User: The target is methylglyoxal synthase from Clostridium acetobutylicum.

Target sequence: MNSKKKIALVAHDNRKKALISWCEANSEVLSNHSLCGTGTTAKLIKEATGLEVFPYKSGPMGGDQQIGAAIVNEDIDFMIFFWDPLTAQPHDPDVKALLRISVLYDIPIAMNESTAEFLIKSPIMKEQHERHIIDYYQKIRKDNF

Starting binder: SEYENFDDYSLTILITKLGKKKKAEAEANGIKEEDGFPNYLSDEDSKIMADPKAAMEELRALQ

In silico complex, binder last:
Amino acid sequence: MNSKKKIALVAHDNRKKALISWCEANSEVLSNHSLCGTGTTAKLIKEATGLEVFPYKSGPMGGDQQIGAAIVNEDIDFMIFFWDPLTAQPHDPDVKALLRISVLYDIPIAMNESTAEFLIKSPIMKEQHERHIIDYYQKIRKDNF
Amino acid sequence: SEYENFDDYSLTILITKLGKKKKAEAEANGIKEEDGFPNYLSDEDSKIMADPKAAMEELRALQ
Repeated sequence: MNSKKKIALVAHDNRKKALISWCEANSEVLSNHSLCGTGTTAKLIKEATGLEVFPYKSGPMGGDQQIGAAIVNEDIDFMIFFWDPLTAQPHDPDVKALLRISVLYDIPIAMNESTAEFLIKSPIMKEQHERHIIDYYQKIRKDNF
Repeated sequence: SEYENFDDYSLTILITKLGKKKKAEAEANGIKEEDGFPNYLSDEDSKIMADPKAAMEELRALQ
């Protein structure tokens, strides 16, 4: 990943306030990077902070899948994903799928404020950082059978 | 069951294959992303991946 990061900002409804507060507290650092998020989250962050946040679709419209594809194509360097552990989502495999993709493509993921704080204060925020992408391509091709 | 047949693992494979396929198609057609966050998935692609039945059918078509 380059020294200027491409950062995904995602939150479930009950976690959006925490994500927005974190963005407000870190807006100076975040302003030096490229930001994206799901449509509602991106709008709320821009309204609260003035930061430019590229809007993918909302979660219900497939925004999480768009972000997953962007990670696969190496267009996202790390992700802040504040998901809601107290709400069951029976048709929402997005959390686990995004976790698998984040491991495959070796991107940092913060799912709570403490981890996000460790990430944003790391010296690596200003540095080039090599990823160790897992080569599962042959296994993925075999699942065609 | 239907739920057991399209899980987070299957969704991972679908996102990976479709994401790479759509990027390759865009580049072959000369589409250039000038800034930020390219989006190679259409609205229809995203809707398919959000619906477990449609996603399973698409994954089978790609495999």

Reply: All structures and binding effects here are predicted by computation, and none is measured experimentally.

User: What does L11F, in the binder's first helix, do?

Reply: Computed binding stays about level, so the starting design remains the parent, the best design so far. Leu11 lies against the target's Pro93 and Ala97, whereas phenylalanine keeps only Pro93. The larger ring seems to find no extra surface to cover.

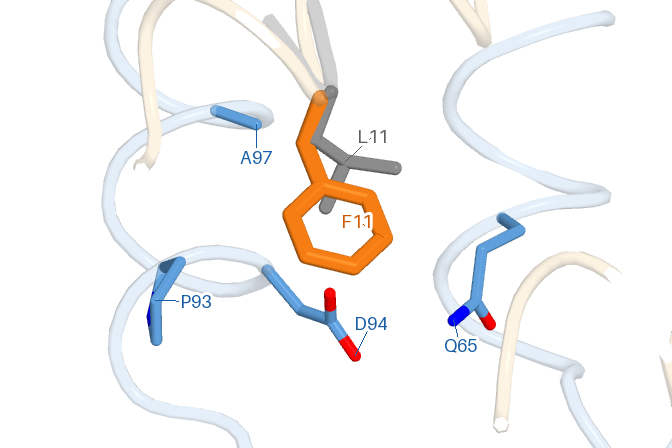
L11F is shown with the old side chain in gray, the new in orange, and target Gln65, Pro93, Asp94 and Ala97 in blue. Only one of the repeated predictions is pictured each time, with dashes for its possible hydrogen bonds; only those that persist from model to model count as bonds in the text.

User: What about G19A, further along that helix?

Reply: This variant is predicted to bind more tightly and becomes the parent. Alanine keeps glycine's backbone hydrogen bond to the target's Asn73 and adds contact with its Ala69 and Val72. The methyl group probably fills a small hydrophobic gap, and alanine also favors a helix more than glycine does. Elsewhere, binder Tyr40 gains contacts with target Ala69, Ala70 and Asp75.

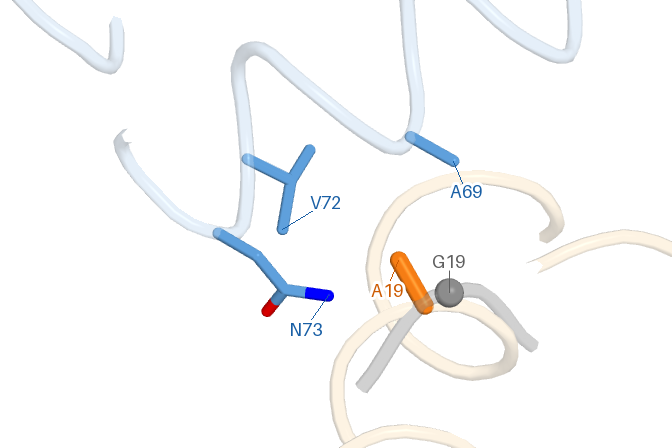
G19A is shown with target Ala69, Val72 and Asn73.

User: How do D8N, T16V, K20I and K23N fare together in the first helix?

Reply: The combination underperforms in silico and is dropped. Binder Asp8 forms a salt bridge with target Arg100, which neutral asparagine reduces to a hydrogen bond. Lys20 rests against target Val72 and Tyr137, while isoleucine only grazes that area. Val16 adds target Ile140, and Asn23 still meets target Asn73. The losses at positions 8 and 20 are plausible causes, but neither is isolated.

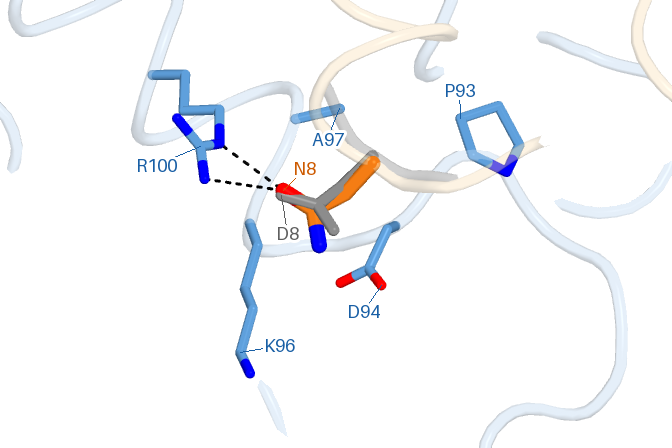
D8N is shown with target Pro93, Asp94, Lys96, Ala97 and Arg100.

User: And K17L alone, in the same helix?

Reply: Predicted binding is essentially unchanged, and the parent stays. Binder Lys17 has no steady partner, while leucine reaches the target's Tyr137 and Phe145. A hydrophobic side chain suits those aromatic rings, yet the added contact brings no clear benefit.

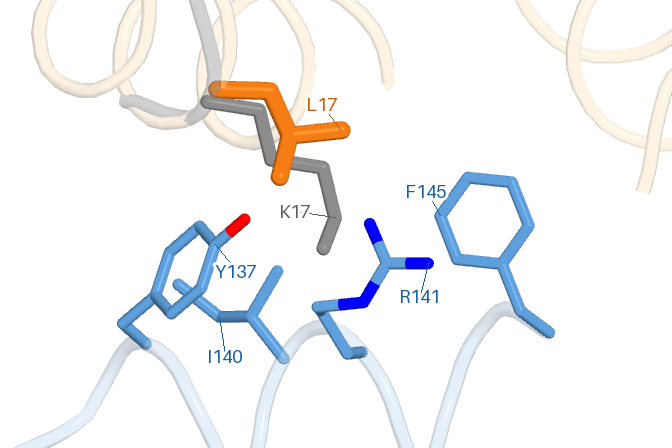
K17L is shown with target Tyr137, Ile140, Arg141 and Phe145.

User: The next step pairs D35N, in the loop after the first helix, with S46H in the second helix. What happens?

Reply: The pair performs much like the parent in silico and is not kept. Ser46 only brushes target Met61 and Gly62. The larger histidine meets target Lys57, Gly62 and Gln66 and hydrogen bonds to Gln65. Asn35 skims target Phe54, where aspartate has no steady contact. Meanwhile, binder Ile15 loses target Gln65 and Ala69, which may offset the gains.

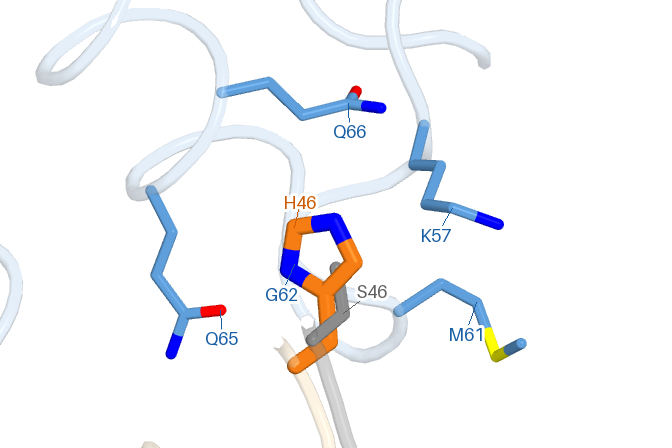
S46H is shown with target Lys57, Met61, Gly62, Gln65 and Gln66.

User: What does G36V do in that loop?

Reply: The modelled interface is neither better nor worse, so glycine stays. Its backbone hydrogen bond to target Lys6 gives way to valine lying against the same residue, apparently an even trade.

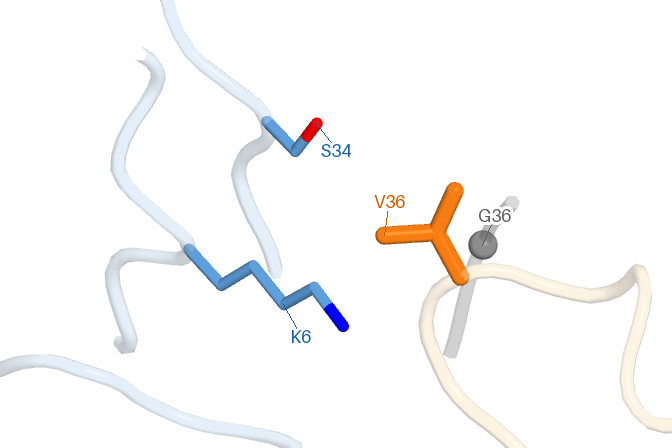
G36V is shown with target Lys6 and Ser34.

User: Suppose K17L, D35N and S46H are combined with K22R in the first helix?

Reply: Computed binding goes up slightly, and all four changes enter the parent. Leu17, unlike lysine, engages target Tyr137, Arg141 and Phe145. His46 again reaches further than serine, touching target Lys57 and Gly62 and hydrogen bonding to Gln65. Asn35 remains marginal, and position 22 has no steady target contact before or after. Small effects may be adding up, but no single change can take the credit.

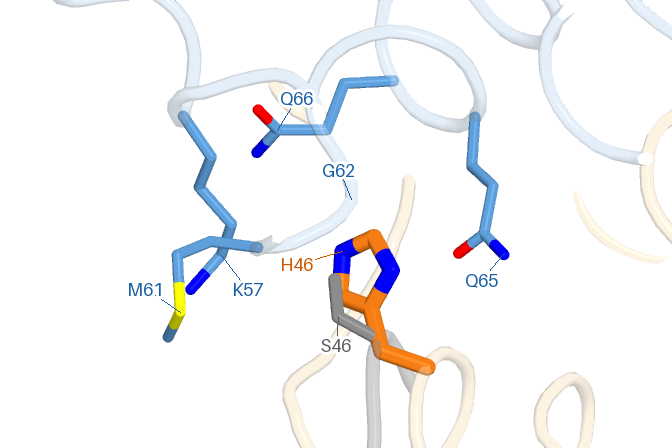
S46H is shown in this combination with target Lys57, Met61, Gly62, Gln65 and Gln66.

User: What follows from N39V in the loop and M49I in the second helix?

Reply: Together they are predicted to stabilize the complex, and both carry forward. Binder Asn39 hydrogen bonds to target Gln66, whereas valine settles against target Phe54 and Tyr56. Position 49 touches target Gln65 with either side chain. Covering the aromatic patch with a nonpolar group is the likelier explanation, although the two changes are not tested separately.

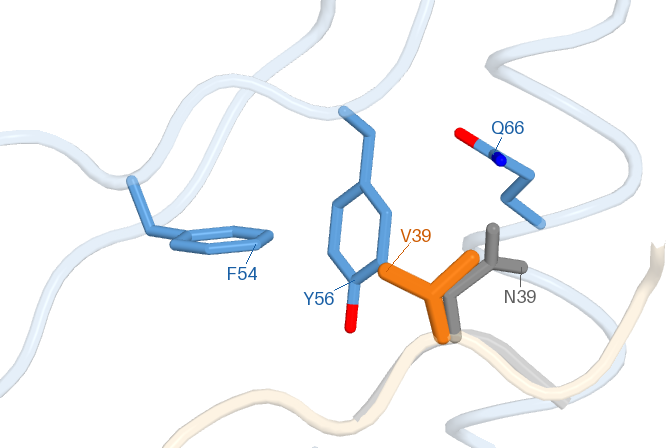
N39V is shown with target Phe54, Tyr56 and Gln66.

User: How about Y40M in the loop, with L62Q in the third helix?

Reply: The modelled interface deteriorates, and neither change is kept. Binder Tyr40 spans target Ala69, Ala70, Asn73 and Asp75, hydrogen bonding to the aspartate. Methionine, lacking both ring and hydroxyl, makes only glancing contact with Ala69 and Asn73. Position 62 has no steady partner in either form, so losing the tyrosine is the more probable cause.

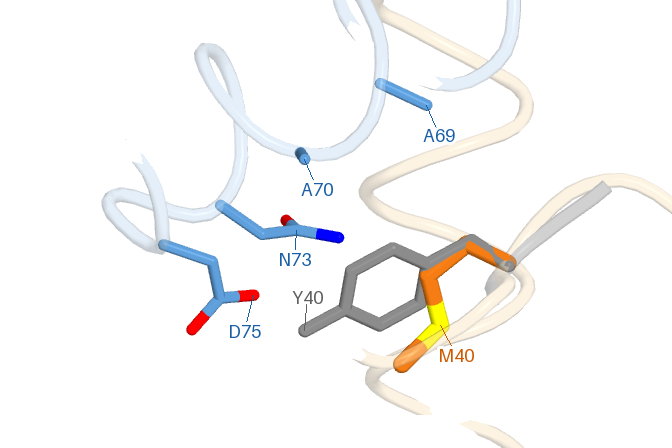
Y40M is shown with target Ala69, Ala70, Asn73 and Asp75.

User: What is the effect of I13Q in the first helix?

Reply: It outperforms the parent in silico and takes its place. Both isoleucine and glutamine touch target Ile140, so the local contacts do not explain the gain. The effect may be indirect: binder Leu17 now reaches Ile140 too, and binder Gln63 hydrogen bonds to that residue's backbone and meets target Lys142.

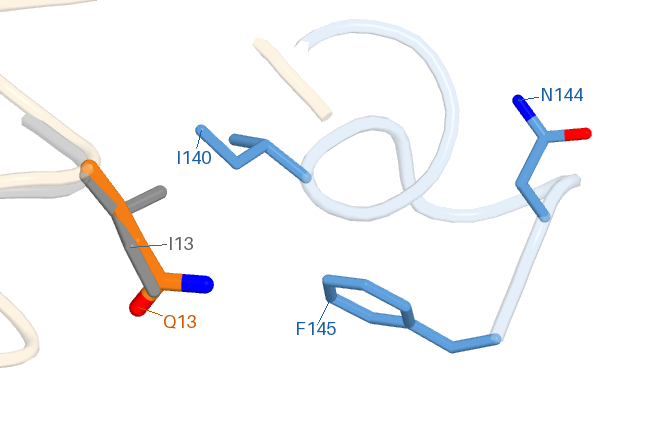
I13Q is shown with target Ile140, Asn144 and Phe145.

User: And Q13I together with H46V?

Reply: Computed binding holds roughly steady, leaving the parent in place. Ile13 keeps target Ile140 and adds Phe145. Val46 gives up histidine's hydrogen bond to target Gln65 and only skirts the surrounding residues. The contacts do not readily explain the tie, which suggests that histidine's broad reach is not essential.

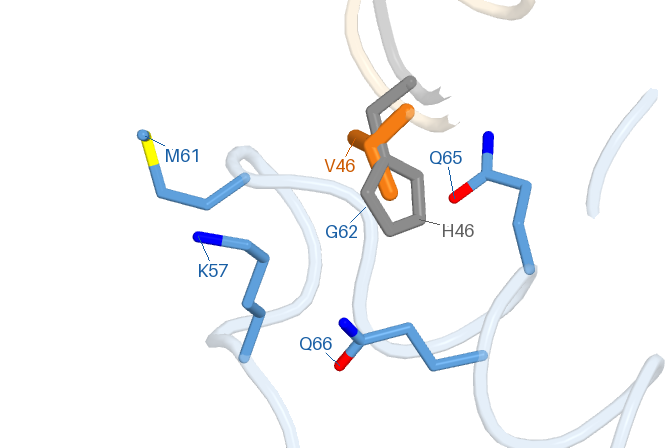
H46V is shown with target Lys57, Met61, Gly62, Gln65 and Gln66.

User: What does T16M do in the middle of the first helix?

Reply: It makes little difference to predicted binding, so threonine stays. Thr16 contacts target Val72 and Ile140, and methionine extends that to Leu104 and Tyr105. This hydrophobic patch has room for a longer side chain, but the cost of ordering a flexible one may cancel the benefit.

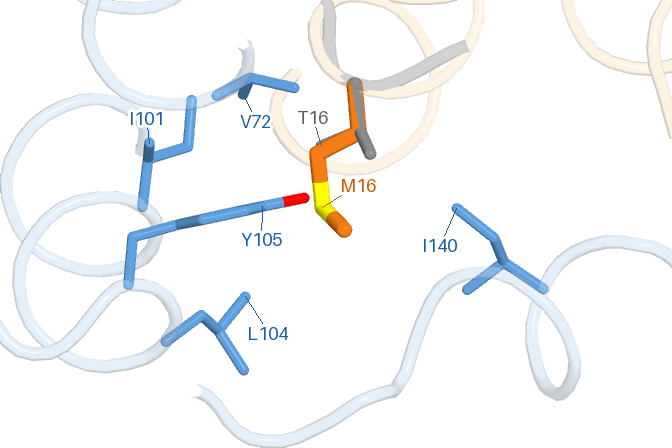
T16M is shown with target Val72, Ile101, Leu104, Tyr105 and Ile140.

User: What if Q13I is paired with H46S?

Reply: That variant is predicted to bind more weakly and is set aside. Ile13 still touches target Ile140, but Ser46 loses histidine's hydrogen bond and only brushes target Met61 and Gln65. Serine may be too short to contribute here. However, Q13I undoes a favorable change and could account for the decline by itself.

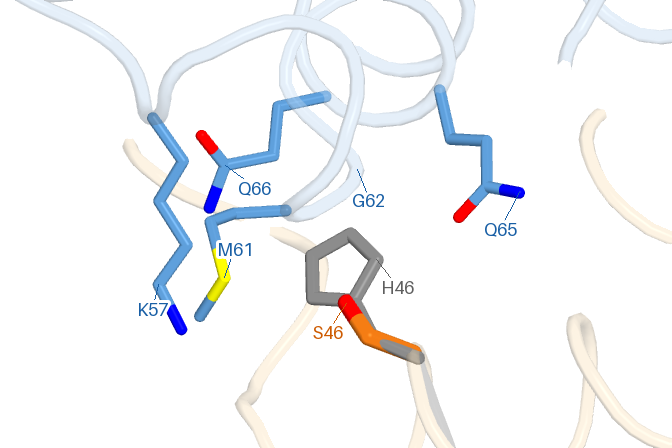
H46S is shown with target Lys57, Met61, Gly62, Gln65 and Gln66.

User: How does a step with T12G and L17M in the first helix, plus G36Y and F37L in the loop, turn out?

Reply: Computed binding goes down sharply, and the parent is retained. The variant cannot be placed reliably on the target, so its contacts are unknown. In the parent, Thr12 meets target Arg100, Leu17 meets target Tyr137 and Ile140, and Gly36 grazes target Lys6 and Asp75. Phe37 nestles among target Lys6, Ser34, Leu35, Cys36, Phe54 and Tyr56. Removing that ring, crowding the loop or loosening the helix with glycine could each contribute.

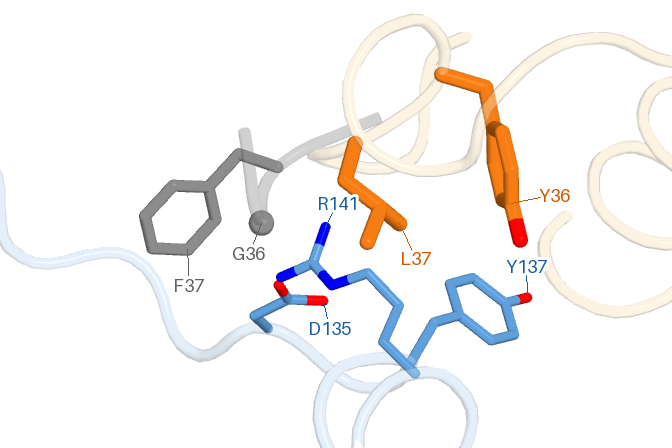
F37L and G36Y are shown with target Asp135, Tyr137 and Arg141, with the old binder laid onto the new pose.

User: What about K20H in the first helix and L62E in the third?

Reply: The pair is predicted to destabilize the complex greatly and is not carried forward. His20 keeps lysine's contact with target Tyr137 but loses Val72. Leu62 lightly touches target Arg141, while glutamate finds no steady partner. Binder Tyr9 also loses target Arg100, and binder His46 no longer rests against target Lys57 and Gln65. Such scattered losses suggest a shift of the whole binder, which either change might cause.

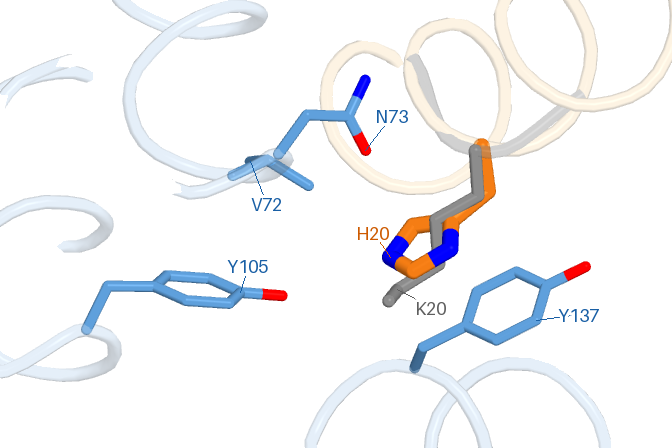
K20H is shown with target Val72, Asn73, Tyr105 and Tyr137.

User: How do Q13I, T16I, V39D and H46A behave together?

Reply: They underperform in silico, so the parent stands. Ile13 adds target Asn144 and Ile16 adds target Tyr105, but Ala46 loses most of histidine's contacts. Asp39 hydrogen bonds to target Gln66 while giving up valine's contact with Phe54, and binder Phe37 and Pro38 lose their links to target Tyr56. A charge probably suits this aromatic patch poorly, though the other changes may share the blame.

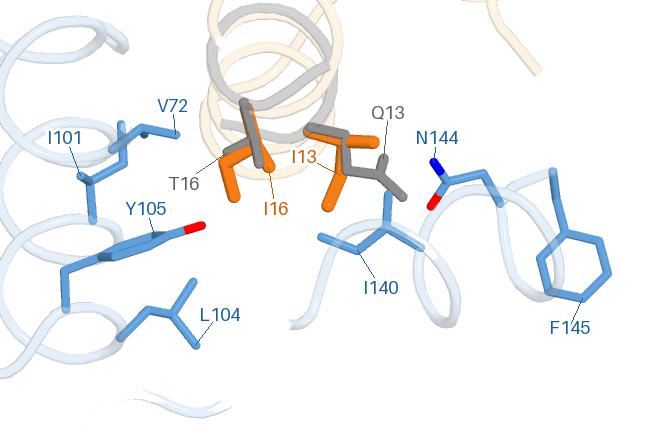
T16I and Q13I are shown with target Val72, Ile101, Leu104, Tyr105, Ile140, Asn144 and Phe145.

User: Which design is best overall?

Reply: It is the parent established by I13Q, which also carries K17L, G19A, K22R, D35N, N39V, S46H and M49I. It is predicted to bind far more tightly than the start, and its interface is modelled with confidence.

Final binder: SEYENFDDYSLTQLITLLAKKRKAEAEANGIKEENGFPVYLSDEDHKIIADPKAAMEELRALQ

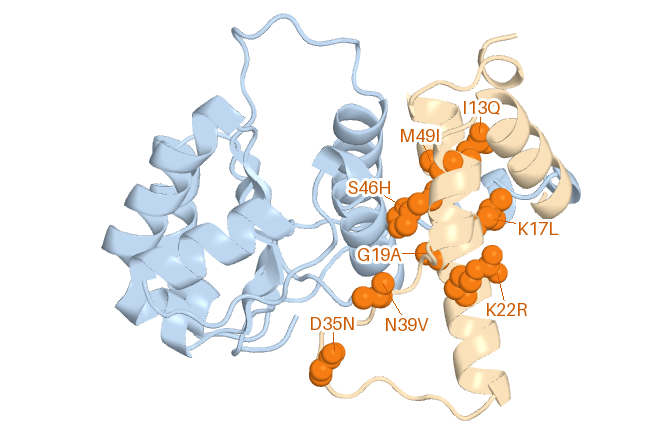
The final complex is shown with the target in pale blue, the binder in pale orange, and side chains that differ from the start as orange spheres.

User: What does this target want from a binder?

Reply: The predictions favor a helix and a loop that cover nonpolar patches, with polar contacts around them. On the binder's first helix, aliphatic Leu11 and Ile15 cover target Pro93, Ala97 and Ile101, and a small alanine at 19 fits against target Ala69 and Val72. An acidic residue at 8 pairs with target Arg100, and the long Lys20 lies along target Val72 and Tyr137. Alanine at 19 and glutamine at 13 have the clearest support, since each helps as a single change.

In the loop, the models favor aromatic Phe37 and nonpolar Val39 against target Phe54 and Tyr56, with Tyr40 hydrogen bonding to target Asp75. In the second helix, Asp43 pairs with target Lys57, and position 46 accepts histidine or, alongside Ile13, valine.

Extra bulk at 11 or 16 brings no computed gain. The changes to avoid, all judged from combinations, are removing the rings at 37 or 40, replacing Asp8 or Lys20, and placing glycine at 12, aspartate at 39 or a polar residue at 62.